Side-chain substitutions in a minibinder against an autophagy-related protein

The starting design is an 81-residue minibinder that lays its first helix across a eukaryotic autophagy-related protein, with its second helix in support.

Target sequence: MAKSSFKLEHPLERRQAEAGRIREKYPDRIPVIVEKAERSDIPDIDKKKYLVPADLTVGQFVYVVRKRIKLSAEKAIFVFVKNTLPPTAALMSAIYEENRDEDGFLYMTYSRENTFGSPLLLA

Starting design: MSEKELEKKEVKEIIKDQLAIMKALLEMIKEAEGNPEEFKKQIEMLKKIIKGFIAFIKKNGADPKVLEEFKKILEEFKKLQ

Here is the predicted structure of the unmutated complex.
């Protein structure tokens, strides 16, 4: 739905070159772009671009995102890939293979709200 | 800025980010109360990840202080069984 600000700020050719260089030089890492969902009442993350170990689970990476946002332990956070909540036990490498963008980055969006039903309303 | 200078800056950022990731994961494991067998598998995986990155850091001539921080984190994971 909402366009990625990273995609808006960087031409496709440059994004492809960067992701390609990363994957070639660091084959056991996943290049990930993490951005706040539009209209979410949650702190902005200070860093969008991550090079994530491929062997991490989604749940482990979500914890990293939580620490970066500095949310208290009792507050929920939802992290989406293509508007779907990925399984927490899935490996980041598996999510990447299924969901990577044409530019070679994996895009993830975080929010305080579970917006699973939102794609149906927008369709 | 030359391509070589941009590459060096990129490597420094990657190393810094990896350190932050590993610190967060160490904290997560220390807070976890889980299945002992599952807990052991996670620690072994993370130790492997750290060892690989320590080798990368040595190969790329990173700041000795950063290398020491990664070694400390690896030792912390070893203490967790």
């Amino acid at each position: 739905m909402a366009k990625s600000s990273f995609k808006l700020e960087h031409p496709l050719e440059r994004r492809q070159a960067e992701a390609g260089r990363i994957r070639e030089k660091y084959p056991d890492r996943i290049p990930v772009i993490v951005e706040k969902a539009e209209r979410s009442d949650i702190p902005d993350i200070d860093k969008k671009k991550y090079l994530v170990p491929a062997d991490l689970t989604v749940g482990q990476f979500v914890y990293v995102v939580r620490k970066r946002i500095k949310l208290s332990a009792e507050k929920a956070i939802f992290v989406f890939v293509k508007n779907t909540l990925p399984p927490t036990a899935a490996l980041m490498s598996a999510i990447y293979e299924e969901n990577r963008d044409e530019d070679g980055f994996l895009y993830m969006t975080y929010s305080r709200e579970n917006t699973f039903g939102s794609p149906l309303l927008l369709a | 800025m030359s391509e070589k200078e941009l590459e060096k800056k990129e490597v420094k950022e990657i190393i810094k980010d990896q350190l932050a990731i590993m610190k967060a994961l160490l904290e997560m494991i220390k807070e976890a109360e889980g299945n002992p067998e599952e807990f052991k598998k996670q620690i072994e995986m993370l130790k492997k990840i750290i060892k690989g990155f320590i080798a990368f850091i040595k190969k790329n001539g990173a700041d000795p202080k950063v290398l020491e921080e990664f070694k400390k984190i690896l030792e912390e994971f070893k203490k967790l069984q």

On the binder's first helix, E7, E10, D17 and E27 form salt bridges with target K25, R21, K47 and K67, respectively. Binder I14 rests on target Y26 and L51, while binder I21, A24, L25 and M28 cover a patch formed by target L56, Q60, Y63 and V64. From the second helix, M45, I49 and F56 meet target D55, P53 and Y26.

All structures and changes in binding described here come from computation, not experiment. Each design makes substitutions in the best binder so far, called the reference, and is compared with it.

The first design changes Q to Y at position 18 and F to I at position 56, and predicted binding is much weaker. Binder Q18 hydrogen-bonds to target R29 and the backbone of target L51, an arrangement a bulky tyrosine may not reproduce. The variant cannot be placed reliably, however, and the smaller residue at 56 may also matter.

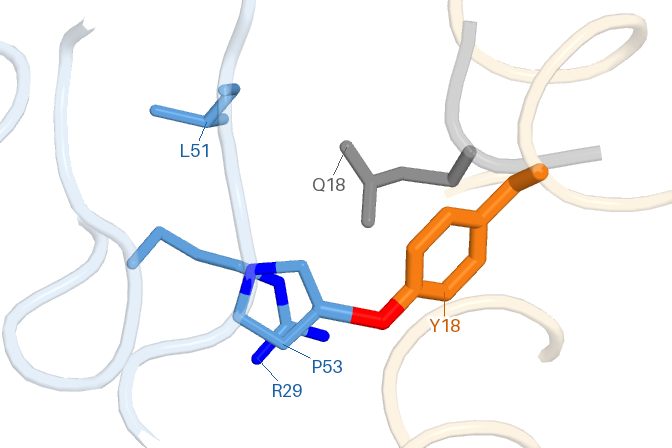
Q to Y at position 18 near target R29, L51 and P53, with the old side chain gray, the new one orange and target residues blue. The close-ups each come from a single predicted structure, whose polar contacts are dashed; the discussion ignores those that don't recur across predictions.

With A to R at position 24 and E to V at position 27, the design scores far below the reference. No dependable complex emerges. Arginine may crowd target Y63 where alanine fits, and valine cannot keep the salt bridge to target K67.

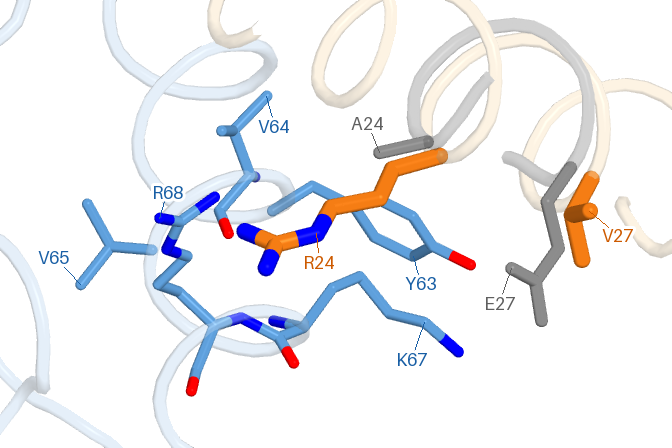
A to R at position 24 and E to V at position 27, overlaid on the reference pose near target Y63 and K67.

Changing L to I at position 25 and E to L at position 27 is strongly disfavored by the calculation. The binding mode is uncertain, but the charge facing target K67 is again gone. Isoleucine, branching close to the backbone, may also fit target L56, Q60 and V64 less well than leucine.

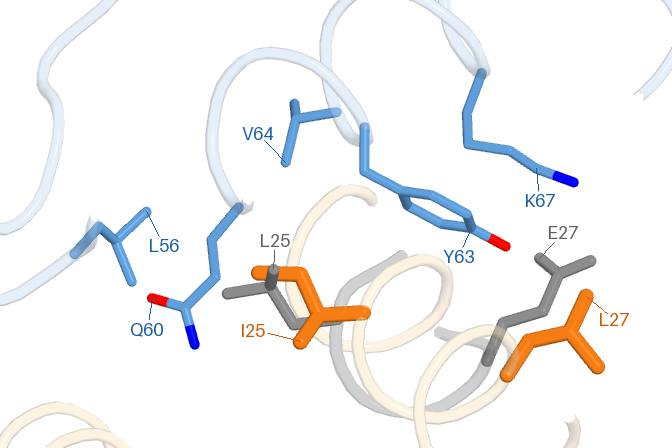
L to I at position 25 and E to L at position 27, overlaid on the reference pose near target L56, Q60, V64 and K67.

A single substitution, I to W at position 21, is computed to be highly unfavorable. Binder I21 lies against target V64 in the middle of the interface. The much larger indole probably lacks room there, although no trustworthy structure is available to confirm it.

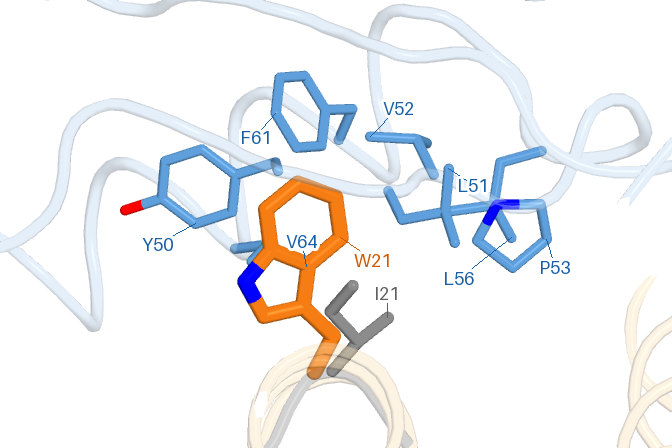
I to W at position 21, overlaid on the reference pose near target V52, P53, L56 and V64.

The next design combines Q to E at position 18 with L to Q at position 46, and predicted binding is stronger. Binder E18 trades glutamine's hydrogen bonds for a salt bridge with target R29, while position 46 gives up a marginal contact with target L56. Elsewhere, binder E3 gains bridges to target R21 and K25, binder L6 meets target R21, and binder D17 and L25 lose some packing. Pairing with target R29 is a plausible cause, though neither substitution is tested alone. Both pass into the new reference.

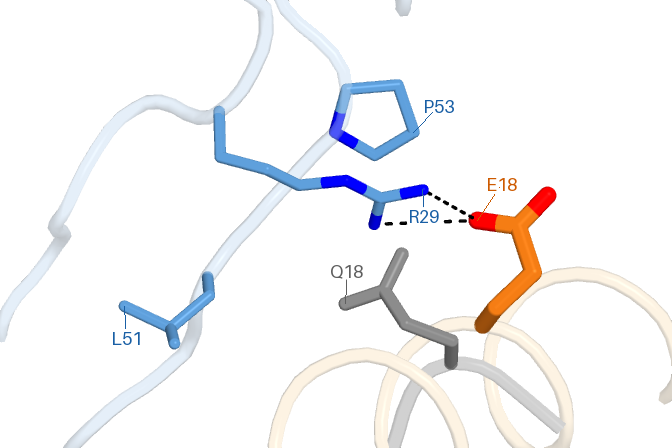
Q to E at position 18, with target R29, L51 and P53.

After a change of E to K at position 7, the design scores below this reference. The glutamate pairs with target K25, whereas lysine only grazes target Y26. Losing an acid beside this basic stretch is the likely cost.

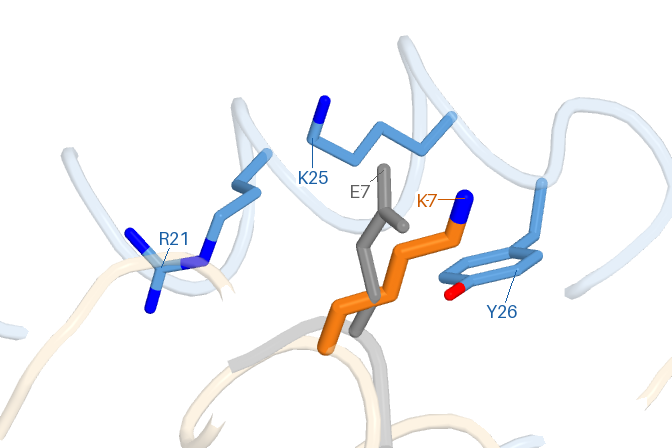
E to K at position 7, with target R21, K25 and Y26.

Predicted binding is far weaker with E to K at position 10 and E to D at position 13. In the reference, binder E10 bridges to target R21 and hydrogen-bonds to target Y26, and binder E13 bridges to target K49. The variant's placement is unresolved, but lysine may repel the arginine, and aspartate may fall short of its partner.

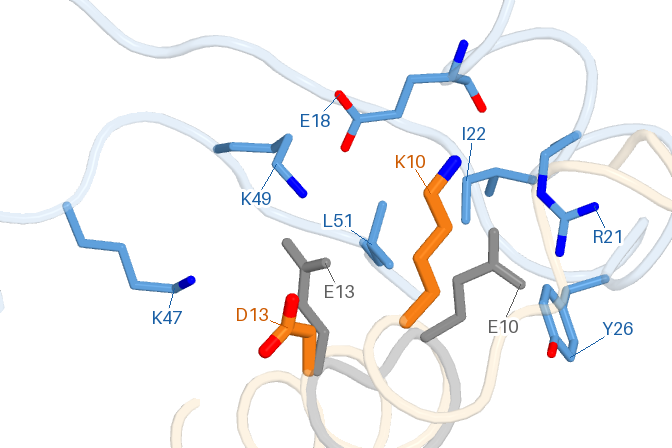
E to K at position 10 and E to D at position 13, overlaid on the reference pose near target R21, Y26 and K49.

Pairing E to D at position 13 with F to L at position 53 is computed to be very unfavorable. It yields no reliable complex either. The recurring aspartate casts suspicion on shortening residue 13, yet binder F53, which only brushes target R29, could matter to the binder's own fold.

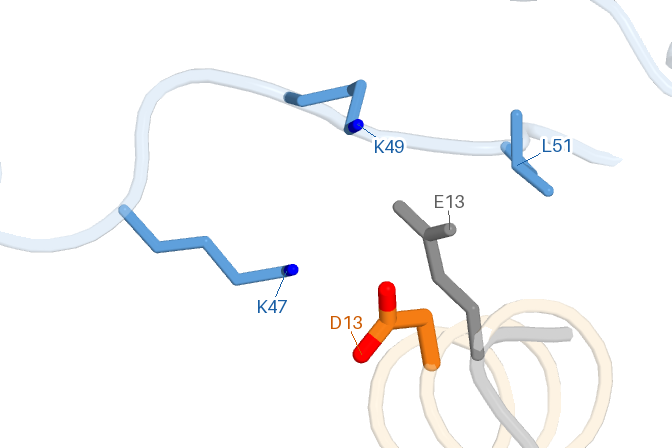
E to D at position 13, with target K47, K49 and L51.

A design with E to H at position 10 and E to V at position 18 scores far below the reference. Its contacts cannot be assigned, but it lacks the acids that pair with target R21 and R29, and either loss could contribute.

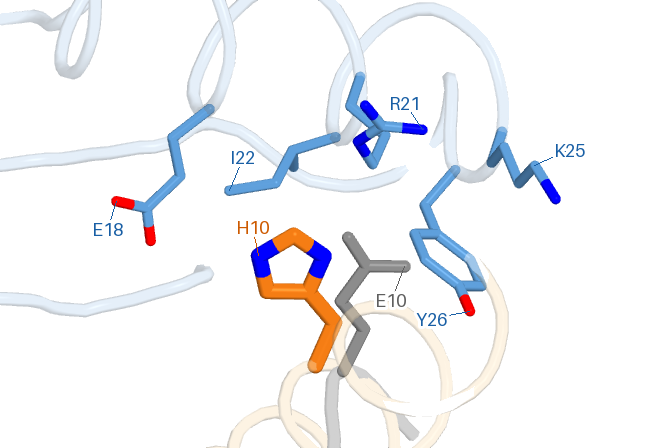
E to H at position 10, with target R21, I22 and Y26.

Substituting E to Y at position 13 and D to W at position 17 is heavily disfavored by the calculation. Binder D17 normally engages target K47 and the backbone of target L51. Two aromatics presumably make poor replacements for acids facing lysines, though how this variant would sit is unclear.

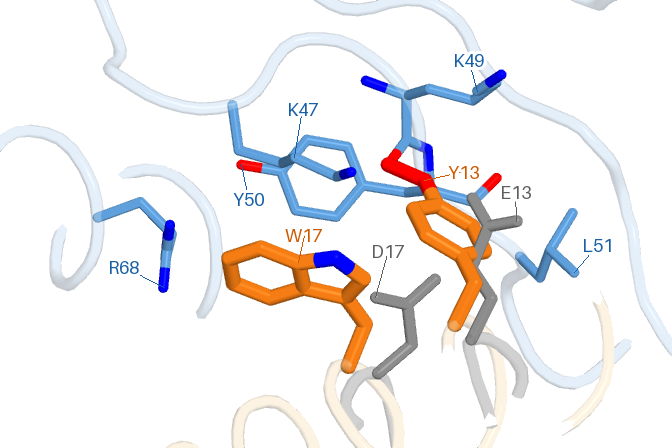
E to Y at position 13 and D to W at position 17, with target K47, K49, Y50 and L51.

Together, E to G at position 3 and E to H at position 27 make predicted binding weaker. Glycine drops the bridges to target R21 and K25. Histidine touches target K67 without a salt bridge and hydrogen-bonds to target Y63, which loses its bond to binder E31. The cost could lie at either site.

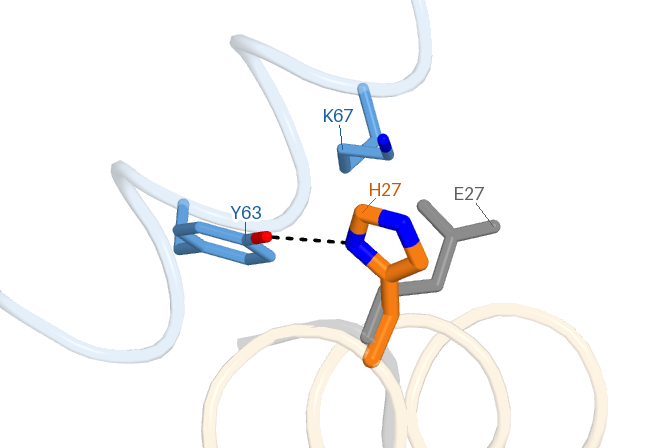
E to H at position 27, with target Y63 and K67.

With I to K at position 49 alone, the design scores far above the reference. The isoleucine has no lasting target contact in the reference, whereas lysine forms a salt bridge with target D55, and binder M28 also settles against target Q60. The gain probably comes from matching an acidic spot on a largely basic surface. This design becomes the reference.

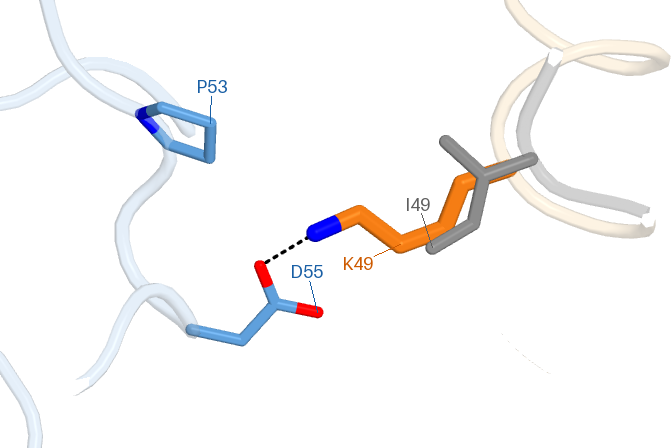
I to K at position 49, with target P53 and D55.

Changing A to E at position 20 and M to F at position 45 is favored by the calculation. Neither old residue holds a steady contact in the reference. Binder E20 now bridges to target R68 and both lies against and hydrogen-bonds to target Y50, while binder F45 rests on target D55. Either may supply the gain by reaching farther, and both are carried forward.

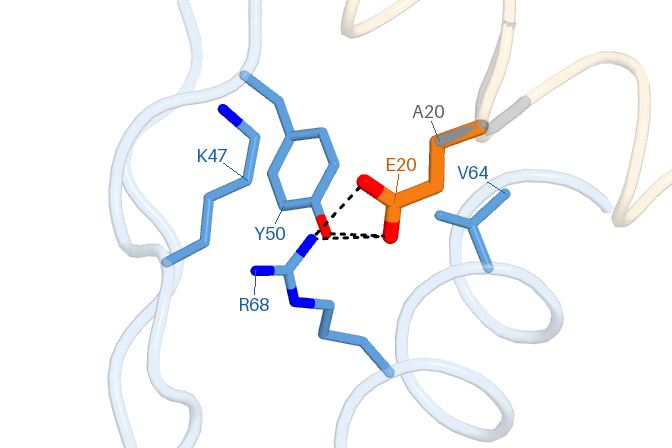
A to E at position 20, with target Y50 and R68.

Predicted binding is about the same with E to D at position 27 and E to N at position 31, so the reference stands. Aspartate keeps the bridge to target K67 and adds a hydrogen bond to target Y63, perhaps offsetting the one lost at position 31.

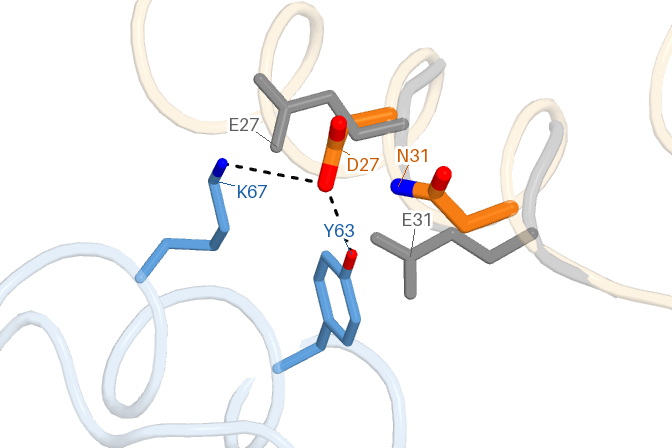
E to D at position 27 and E to N at position 31, with target Y63 and K67.

The design with F to E at position 53 is inferior by the score. Glutamate turns a glancing contact with target R29 into a salt bridge, and other contacts appear too, so the interface does not explain the result.

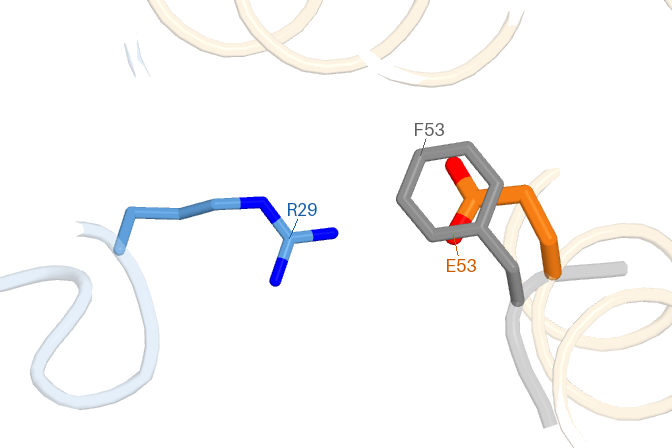
F to E at position 53, with target R29.

Combining E to M at position 7 with E to W at position 18 is computed to be unfavorable. Methionine merely skims target Y26, and tryptophan lies against target R29. These contacts apparently do not repay the lost salt bridges to target K25 and R29.

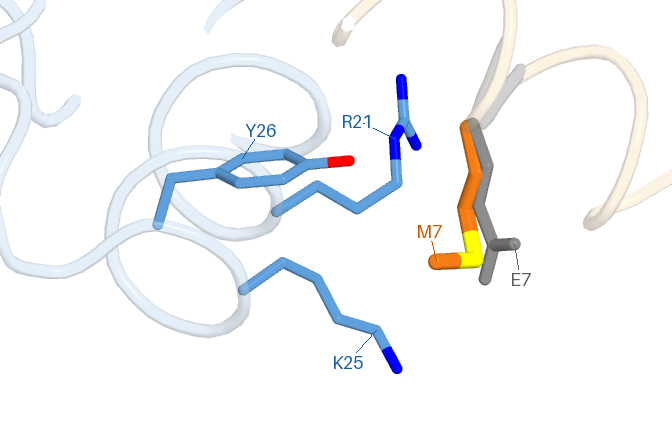
E to M at position 7, with target R21, K25 and Y26.

A design carrying E to D at position 10 and E to Q at position 13 scores about level with the reference and is not kept. Aspartate still pairs with target R21. Glutamine stays against target L51 and exchanges the bridge to target K49 for a hydrogen bond to its backbone, suggesting that length matters more than charge at position 13.

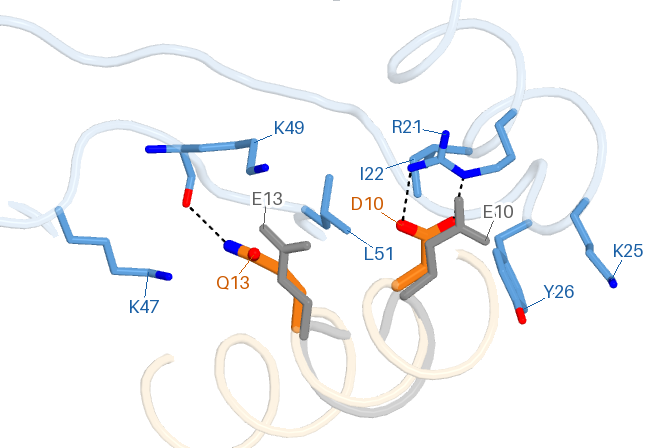
E to D at position 10 and E to Q at position 13, with target R21, I22, K49 and L51.

On its own, E to D at position 10 leaves predicted binding essentially unchanged, and the reference stays. The shorter acid retains target R21 and I22 but leaves target Y26, which binder F56 now touches. Binder E3 loses its salt bridges, as in the preceding design, so they seem dispensable.

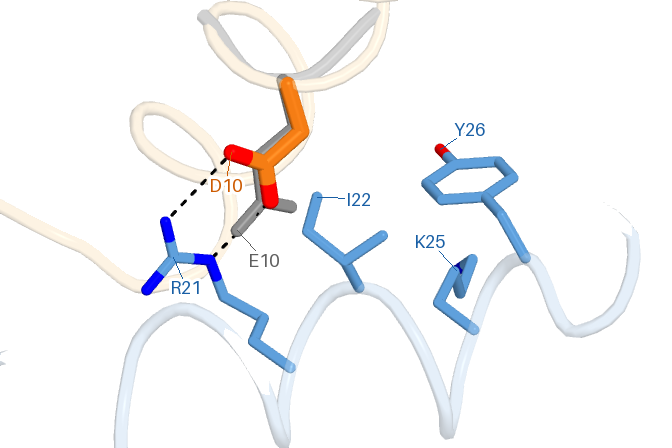
E to D at position 10, with target R21, I22 and Y26.

With E to Y at position 13 and I to E at position 14, the design is far inferior by the score. Tyrosine holds neither target K49 nor target L51. Binder E14 bridges to target R29 but loses isoleucine's contact with target L51, and binder E3 and L6 also disengage. Putting a charge in a hydrophobic site is plausibly costly, though the tyrosine may share responsibility.

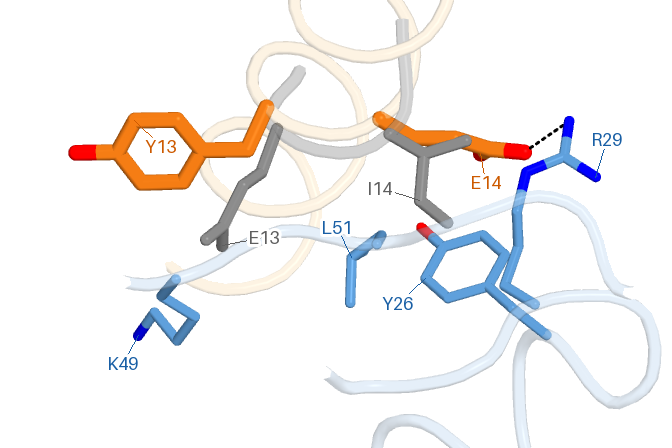
E to Y at position 13 and I to E at position 14, with target Y26, R29, K49 and L51.

The best design overall carries Q to E at position 18, A to E at position 20, M to F at position 45, L to Q at position 46 and I to K at position 49. Its predicted binding is much stronger than that of the start, and its interface is modelled with confidence.

Final design: MSEKELEKKEVKEIIKDELEIMKALLEMIKEAEGNPEEFKKQIEFQKKKIKGFIAFIKKNGADPKVLEEFKKILEEFKKLQ

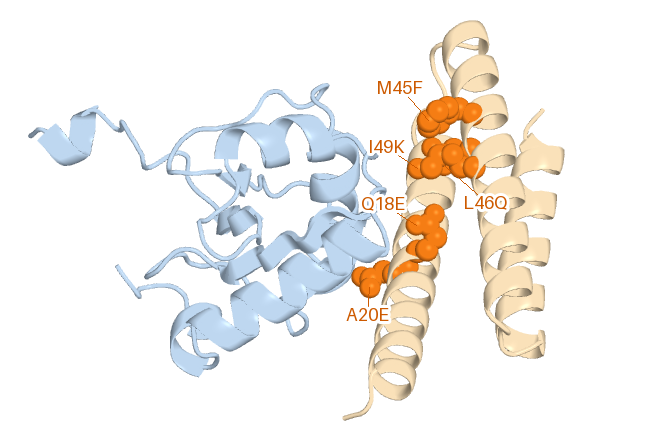
The final complex, with the target pale blue, the binder pale orange and side chains that differ from the start as orange spheres.

Against this target, the predictions favor a helix with a hydrophobic strip bordered by acids. Binder I14 sits on target Y26 and L51, binder I21 on target V52, L56 and V64, and binder A24, L25 and M28 around target Q60 and Y63. Acids at binder positions 7, 10, 17, 18, 20 and 27 meet target K25, R21, K47, R29, R68 and K67, respectively. Aspartate serves at 10 and, in a paired substitution, at 27, while 13 appears to suit glutamate or glutamine. On the second helix, lysine at 49 facing target D55 gives the clearest computed gain, and phenylalanine at 45 contacts the same residue.

The predictions disfavor great bulk at binder position 21, a positive charge at 7 and an acid at 53. With less certainty, because the substitutions come in pairs, they also argue against a charge at 14 or 24, a shortened or aromatic residue at 13, and removal of the acids at 10, 17, 18 or 27.